# Mutations in a nanobody designed against 6-carboxy-5,6,7,8-tetrahydropterin synthase

Target, 6-carboxy-5,6,7,8-tetrahydropterin synthase: MSTTKSGVYELVQTVRFESARRLPRTPPSHPCHNVYGLAFYLDIHVEGRLDPATGWVFDFAEIDRAMKPLRDRIDHHYLNDIEGLDNPTSEVLVTWIWDHLKPALPGLTQLILKENDVSRVIYRG

Starting nanobody, numbered sequentially along the chain: QVQLVESGGGLVQPGGSLRLSCVASGFTFSSYTMNWFRQAPGKEREFVAGVFPGSGSTYYADSVKGRFTVSRDDAKNTVYLQMNSLKPEDTGVYYCKRDDKDSYGGLWGQGTQVTVSS

A model of the two together, with the target as the first chain:
Amino acid sequence: MSTTKSGVYELVQTVRFESARRLPRTPPSHPCHNVYGLAFYLDIHVEGRLDPATGWVFDFAEIDRAMKPLRDRIDHHYLNDIEGLDNPTSEVLVTWIWDHLKPALPGLTQLILKENDVSRVIYRG
Amino acid sequence: QVQLVESGGGLVQPGGSLRLSCVASGFTFSSYTMNWFRQAPGKEREFVAGVFPGSGSTYYADSVKGRFTVSRDDAKNTVYLQMNSLKPEDTGVYYCKRDDKDSYGGLWGQGTQVTVSS
Repeated sequence: MSTTKSGVYELVQTVRFESARRLPRTPPSHPCHNVYGLAFYLDIHVEGRLDPATGWVFDFAEIDRAMKPLRDRIDHHYLNDIEGLDNPTSEVLVTWIWDHLKPALPGLTQLILKENDVSRVIYRG
Repeated sequence: QVQLVESGGGLVQPGGSLRLSCVASGFTFSSYTMNWFRQAPGKEREFVAGVFPGSGSTYYADSVKGRFTVSRDDAKNTVYLQMNSLKPEDTGVYYCKRDDKDSYGGLWGQGTQVTVSS
């Protein structure tokens, strides 16, 4: 038993959702001031050590199960109608997801929210 | 070629109704969120209503909730806007918009004029 590596692994699962939003605190001329739709990609990072019985940290399906209730609330929804998301910048949205996801997923260490291939927000709680 | 063509605009009295149509071609209509926007003379273009693909979930600007209904018919590549209880402040050019999936932009139609005269 002394040969078990003491290293920590980080598991990453990506989920996609598509939502409508507006950013009401931008100037009226700003592209985001009016309603638009966007696909979001969320990388969910969970930390843990190997379970010696299985040889994995845990089942990736657990991340999907924890995320499903949140995804059902935001995917194909207008974000600004959701409590806590009246000004849904990517920073506000990723924080809102963290606050709802962390209790269901205690090993959560990081979220990366991507709006496109070049821009992302990283949040670590 | 990718196109959105609006129709059904016209002159109507306050309290009246109109139904707008937007016919899409050149892309997989059933995969895209579709929206209606409007622009009154001298004002910025503003959001009116949207409908998601698949689920068909809808969302509306506060100023039109309860009066307007957006819907889609994927078999006809068409999105509709049923406008009831029309008011003079609903006057403007109504545009159909297909949302992009990876940017803030979208594809816009040419617009159809709606005039509500008091």

All structures and changes in binding described here were computed, and none was measured.

## F to S at position 52

With F to S at position 52, in the nanobody's CDR2, affinity for the target was predicted to fall sharply. F52 had packed against target residues S19, A20, H76 and H77, whereas the mutant could not be placed reliably on the target. The small, polar serine probably left this patch uncovered.

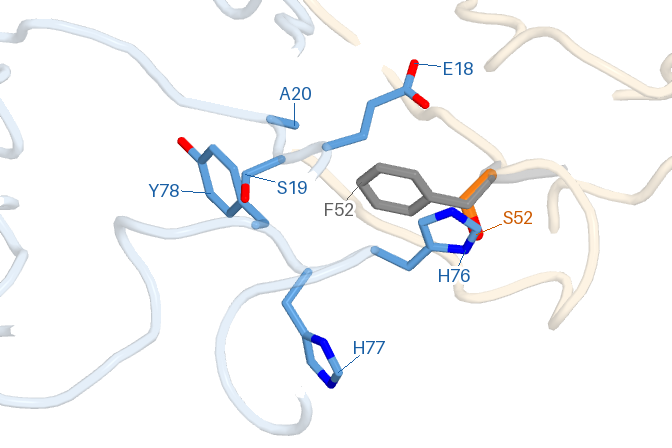
F to S at position 52, overlaid on the earlier pose near target S19, A20, H76 and H77, with the old side chain gray, the new one orange and target residues blue. The close-ups each come from a single predicted structure, whose polar contacts are dashed; a bond that most other predictions lack is treated as absent in the text.

## F to Y at position 52

Of the starting design and the mutant with F to Y at position 52, the former was by far the better predicted binder. Tyrosine kept the ring and added only a hydroxyl, yet no dependable binding mode emerged. The site may lack room or a partner for that polar group.

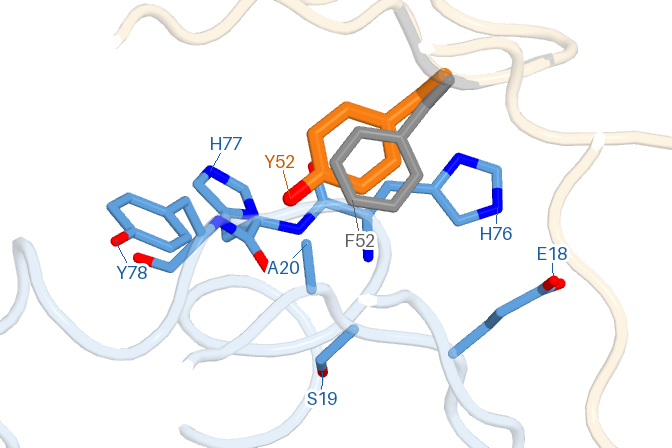
F to Y at position 52, overlaid on the earlier pose near target S19, A20, H76 and H77.

## K to M at position 101

The mutant with K to M at position 101, in CDR3, was expected to bind better and became the best design so far. K101 had offered only a backbone-to-backbone hydrogen bond with target A39. M101 kept it and also packed against target E18, G37 and L38, suggesting that a flexible, uncharged chain lay more readily along these strands. Nanobody Y104 meanwhile gained contact with target P31 and lost a hydrogen bond to target E115.

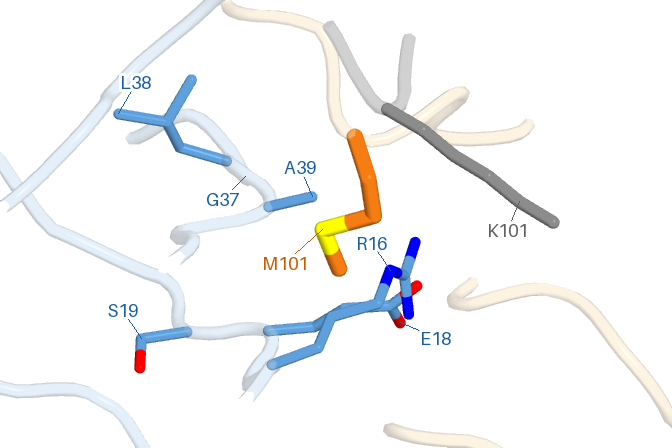
K to M at position 101, with target E18, G37, L38 and A39.

## F to V at position 52

Position 52 was changed from F to V, and predicted affinity worsened greatly. The mutant's position on the target was uncertain. Valine is nonpolar, but probably too short to span the patch between target A20 and H76 as the ring had.

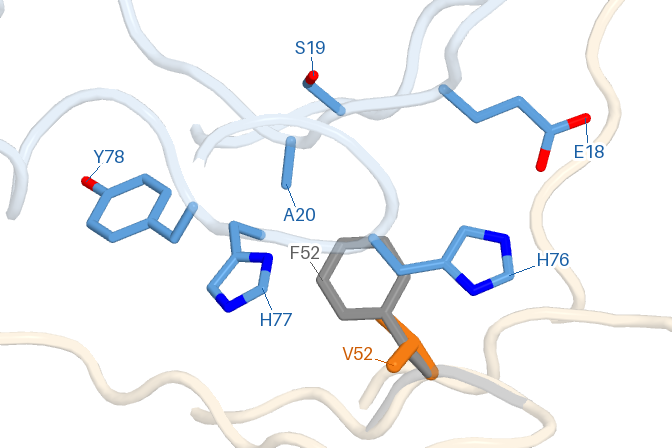
F to V at position 52, overlaid on the earlier pose near target A20, H76 and H77.

## M to Q at position 101

With M to Q at position 101, affinity was predicted to decrease substantially. Q101 retained the backbone hydrogen bond with target A39 but lost the packing on E18, G37 and L38. Since glutamine is close to methionine in length, its polar amide was the likely problem.

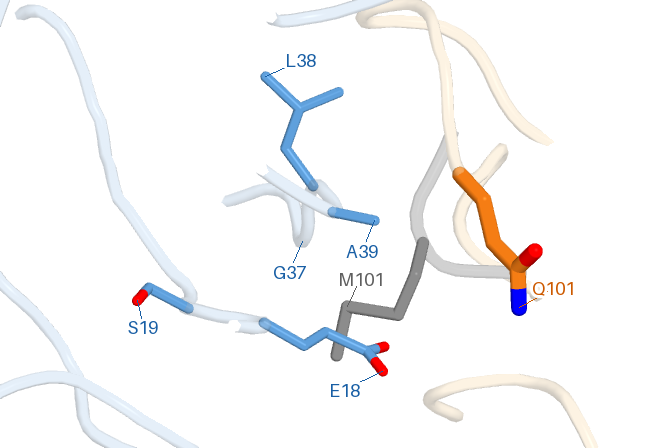
M to Q at position 101, with target E18, G37, L38 and A39.

## F to R at position 52

Between the best design so far and the mutant with F to R at position 52, the prediction strongly favored the former. No credible complex was obtained. A long, charged side chain was presumably a poor substitute for a ring packed against the target's alanine and histidines.

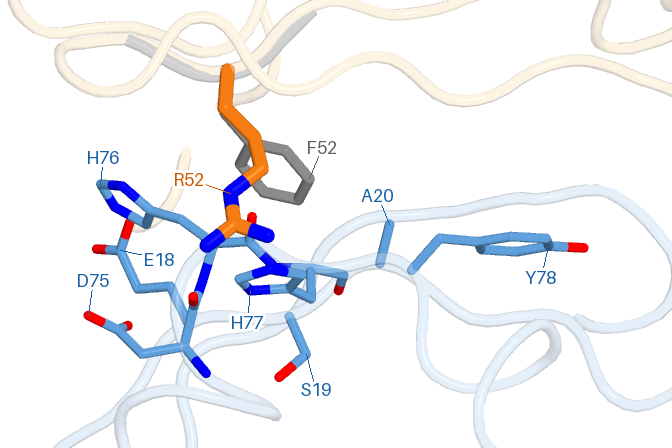
F to R at position 52, overlaid on the earlier pose near target A20, D75, H76 and H77.

## F to A at position 52

F to A at position 52 was expected to leave the nanobody much less able to bind. The mutant had no well-defined placement, consistent with a lone methyl group being unable to replace the ring's packing.

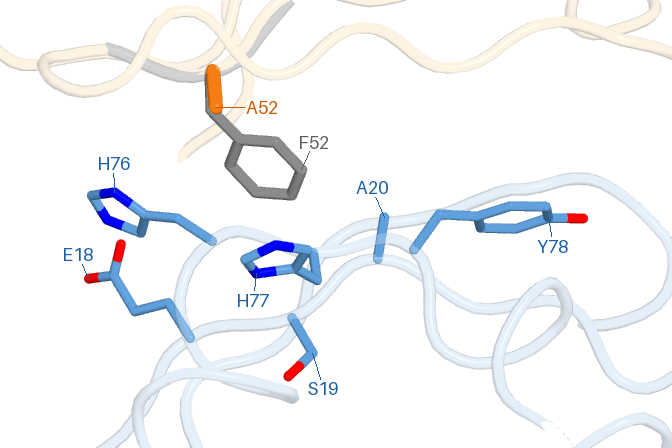
F to A at position 52, overlaid on the earlier pose near target S19, A20, H76 and H77.

## F to T at position 52

Position 52 was changed from F to T, and computed affinity dropped steeply. The binding mode was again unresolved. Threonine combines valine's short reach with a hydroxyl, and neither feature appeared to suit this patch.

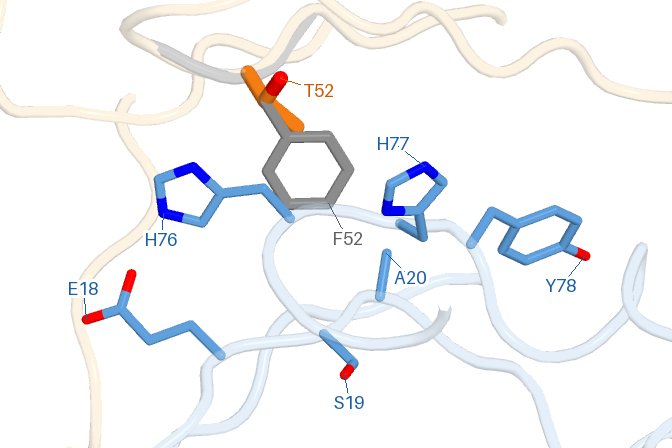
F to T at position 52, overlaid on the earlier pose near target S19, A20, H76 and H77.

## M to W at position 101

With M to W at position 101, affinity was predicted to fall markedly. W101 still packed on target E18, G37 and L38 and also touched A39, but the backbone hydrogen bond with A39 was gone. Nanobody Y104 left target P31 and regained its bond to E115. The bulky indole may have pushed CDR3 out of place.

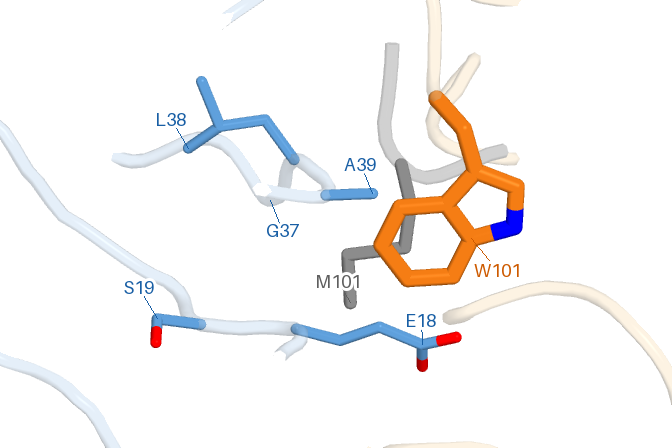
M to W at position 101, with target E18, G37, L38 and A39.

## M to Y at position 101

Of the best design so far and the mutant with M to Y at position 101, the former was the better predicted binder. Y101 packed on target G37 and L38 and hydrogen-bonded to E18, but lost the backbone bond with A39. The new bond may have partly offset an awkward ring, since the setback was smaller than with tryptophan.

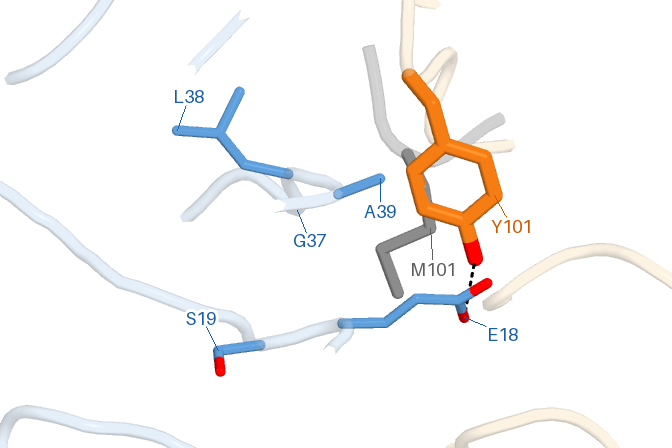
M to Y at position 101, with target E18, G37, L38 and A39.

## G to R at position 54

The mutant with G to R at position 54, in CDR2, was expected to bind better and became the best design so far, retaining M101. G54 had made no consistent contact, and R54 only grazed target E18 and H76. In CDR3, D102 gained a backbone-to-backbone hydrogen bond with target G37, while Y104 lost contact with target C32. Attraction to the acidic E18 may have helped, but such light contact did not fully explain the gain.

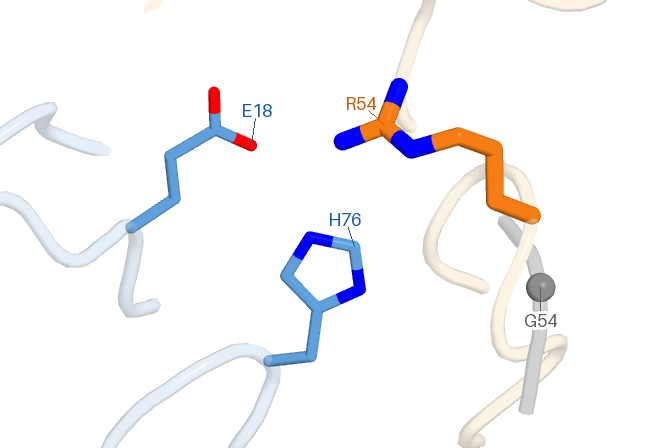
G to R at position 54, with target E18 and H76.

## D to Q at position 99

Position 99, in CDR3, was changed from D to Q, and predicted affinity worsened greatly. D99 had hydrogen-bonded to the backbone of target G37, whereas Q99 merely rested against Y36 and G37. Nanobody D102 also lost its bond to G37, and new packing of Y104 on target C32 and Y36 did not compensate. The short carboxylate probably helped anchor the loop to this strand.

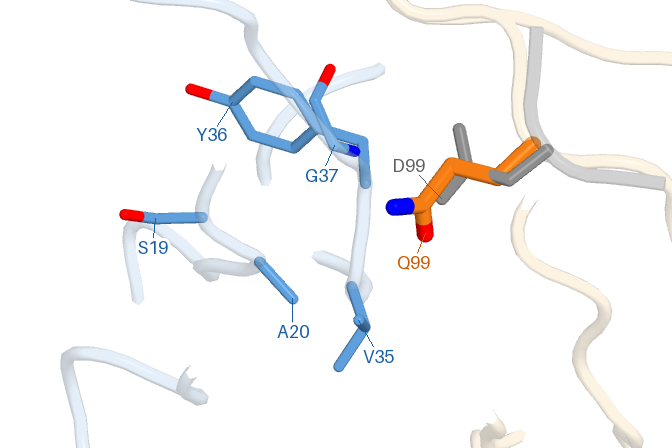
D to Q at position 99, with target V35, Y36 and G37.

## G to S at position 106

With G to S at position 106, in CDR3, affinity was predicted to decrease sharply. Neither residue made lasting contact with the target, but D102 lost its bond to target G37 and S103 its packing on target Y36. This happened alongside gains: a salt bridge from R54 to target E18 and a backbone bond from M101 to target A39. Glycine may have permitted a loop shape that serine disfavored.

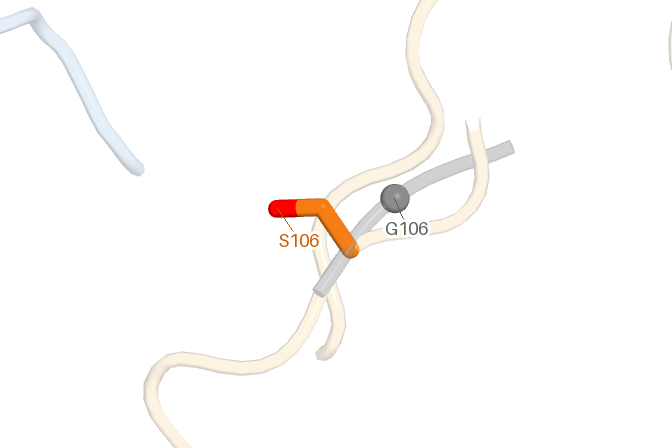
G to S at position 106, with no target residue near enough to be drawn.

## F to L at position 52

Between the best design so far and the mutant with F to L at position 52, the former was predicted to bind far better. The mutant could not be positioned with any certainty. Even a sizable nonpolar side chain seemed insufficient, pointing to a need for the flat ring.

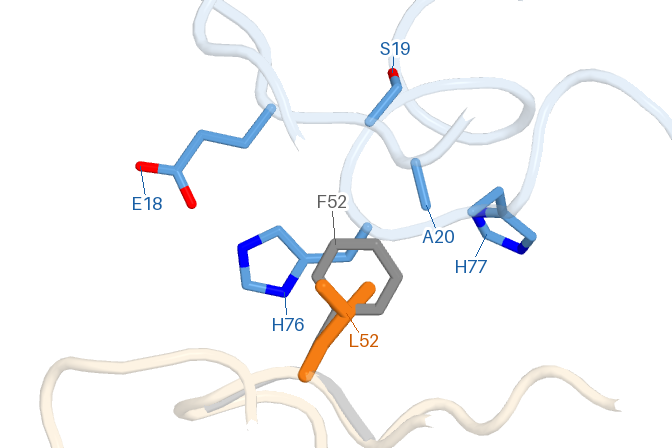
F to L at position 52, overlaid on the earlier pose near target S19, A20, H76 and H77.

## D to S at position 102

D to S at position 102, in CDR3, was expected to leave the nanobody far less able to bind. The backbone hydrogen bond between D102 and target G37 gave way to a glancing contact. Serine has the same backbone groups, so the aspartate side chain probably acted indirectly, perhaps by shaping the loop.

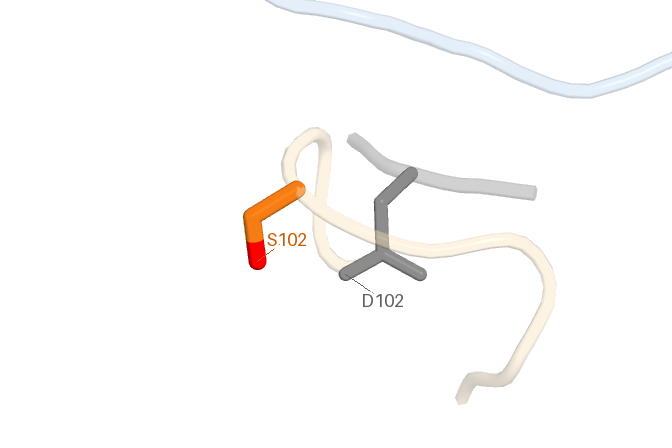
D to S at position 102, with the old nanobody overlaid on the new pose and no target residue near enough to be drawn.

## M to F at position 101

Position 101 was changed from M to F, and computed affinity fell steeply. F101 kept the packing on target L38 but not on E18 or G37. D102 lost its bond to target G37, and S103 left target Y36. R54 gained a salt bridge with target E18, Y104 packed on target C32 and Y36, and framework D62 no longer sat near the like-charged target D81, but these changes did not suffice. A rigid ring again appeared to disturb CDR3.

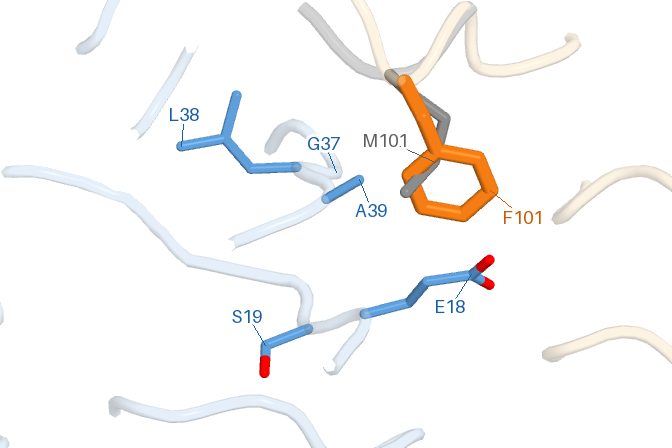
M to F at position 101, with target E18, G37, L38 and A39.

## F to N at position 52

With F to N at position 52, affinity was predicted to drop heavily. No trustworthy complex emerged. Asparagine's amide is planar, but was probably too small and polar to stand in for the ring.

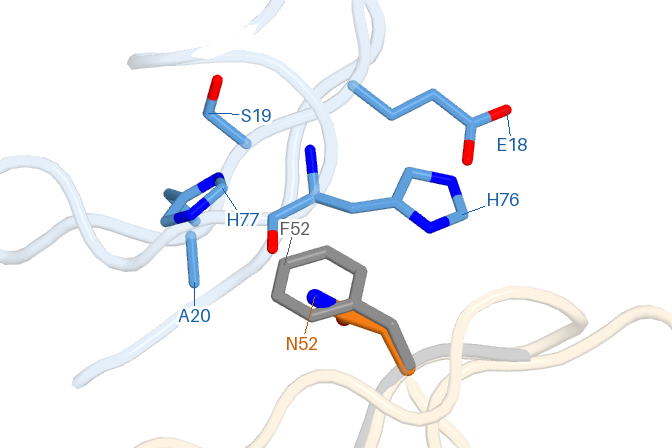
F to N at position 52, overlaid on the earlier pose near target S19, A20, H76 and H77.

## S to T at position 103

Of the best design so far and the mutant with S to T at position 103, in CDR3, neither was clearly the better predicted binder, and S103 was kept. T103 preserved the packing on target P31 and Y36 but lost C32, while R54 gained a salt bridge with target E18. The extra methyl group seemed to be tolerated without benefit.

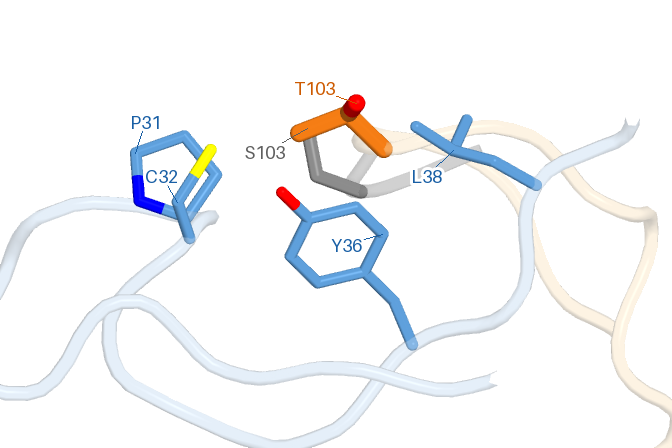
S to T at position 103, with target P31, C32 and Y36.

## The final design

The best design overall carried K to M at position 101 and G to R at position 54. It was predicted to bind far better than the starting nanobody, with moderate confidence in the modelled interface.

Final sequence: QVQLVESGGGLVQPGGSLRLSCVASGFTFSSYTMNWFRQAPGKEREFVAGVFPRSGSTYYADSVKGRFTVSRDDAKNTVYLQMNSLKPEDTGVYYCKRDDMDSYGGLWGQGTQVTVSS

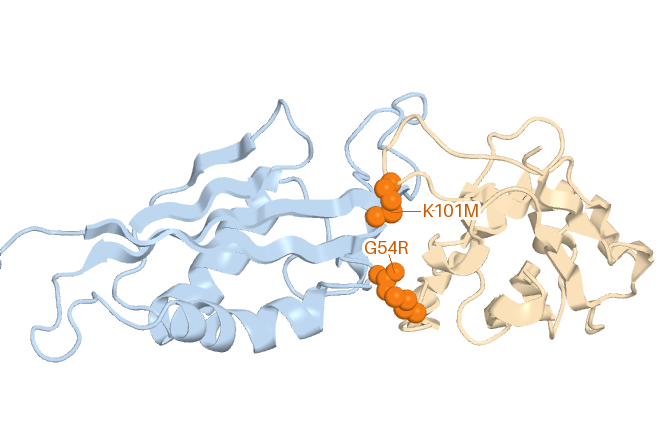
The final complex, with the target pale blue, the nanobody pale orange and the mutated side chains R54 and M101 as orange spheres.

## What the predictions favored

In CDR2, the predictions favored phenylalanine at position 52, against target S19, A20, H76 and H77. Smaller, aliphatic, polar and charged replacements all fared much worse, as did tyrosine. Arginine was preferred to glycine at position 54, although a salt bridge to target E18 was no guarantee of improvement.

In CDR3, they favored flexible, nonpolar methionine at position 101, along target E18, G37 and L38, over lysine, glutamine or aromatic rings. They also favored keeping D99 and D102, both hydrogen-bonded to the backbone of target G37, and glycine at position 106. Position 103 accepted either serine or threonine beside target P31 and Y36. Mutations that gained contacts elsewhere while loosening the hold on G37 were predicted to weaken binding.

The rest of the interface was not varied. It included nanobody F37, R45 and F47 around target N34 and V35, P53 and S55 at H76, Y59 on A20 and Y78, Y104 on P31, and a salt bridge from K65 to D81.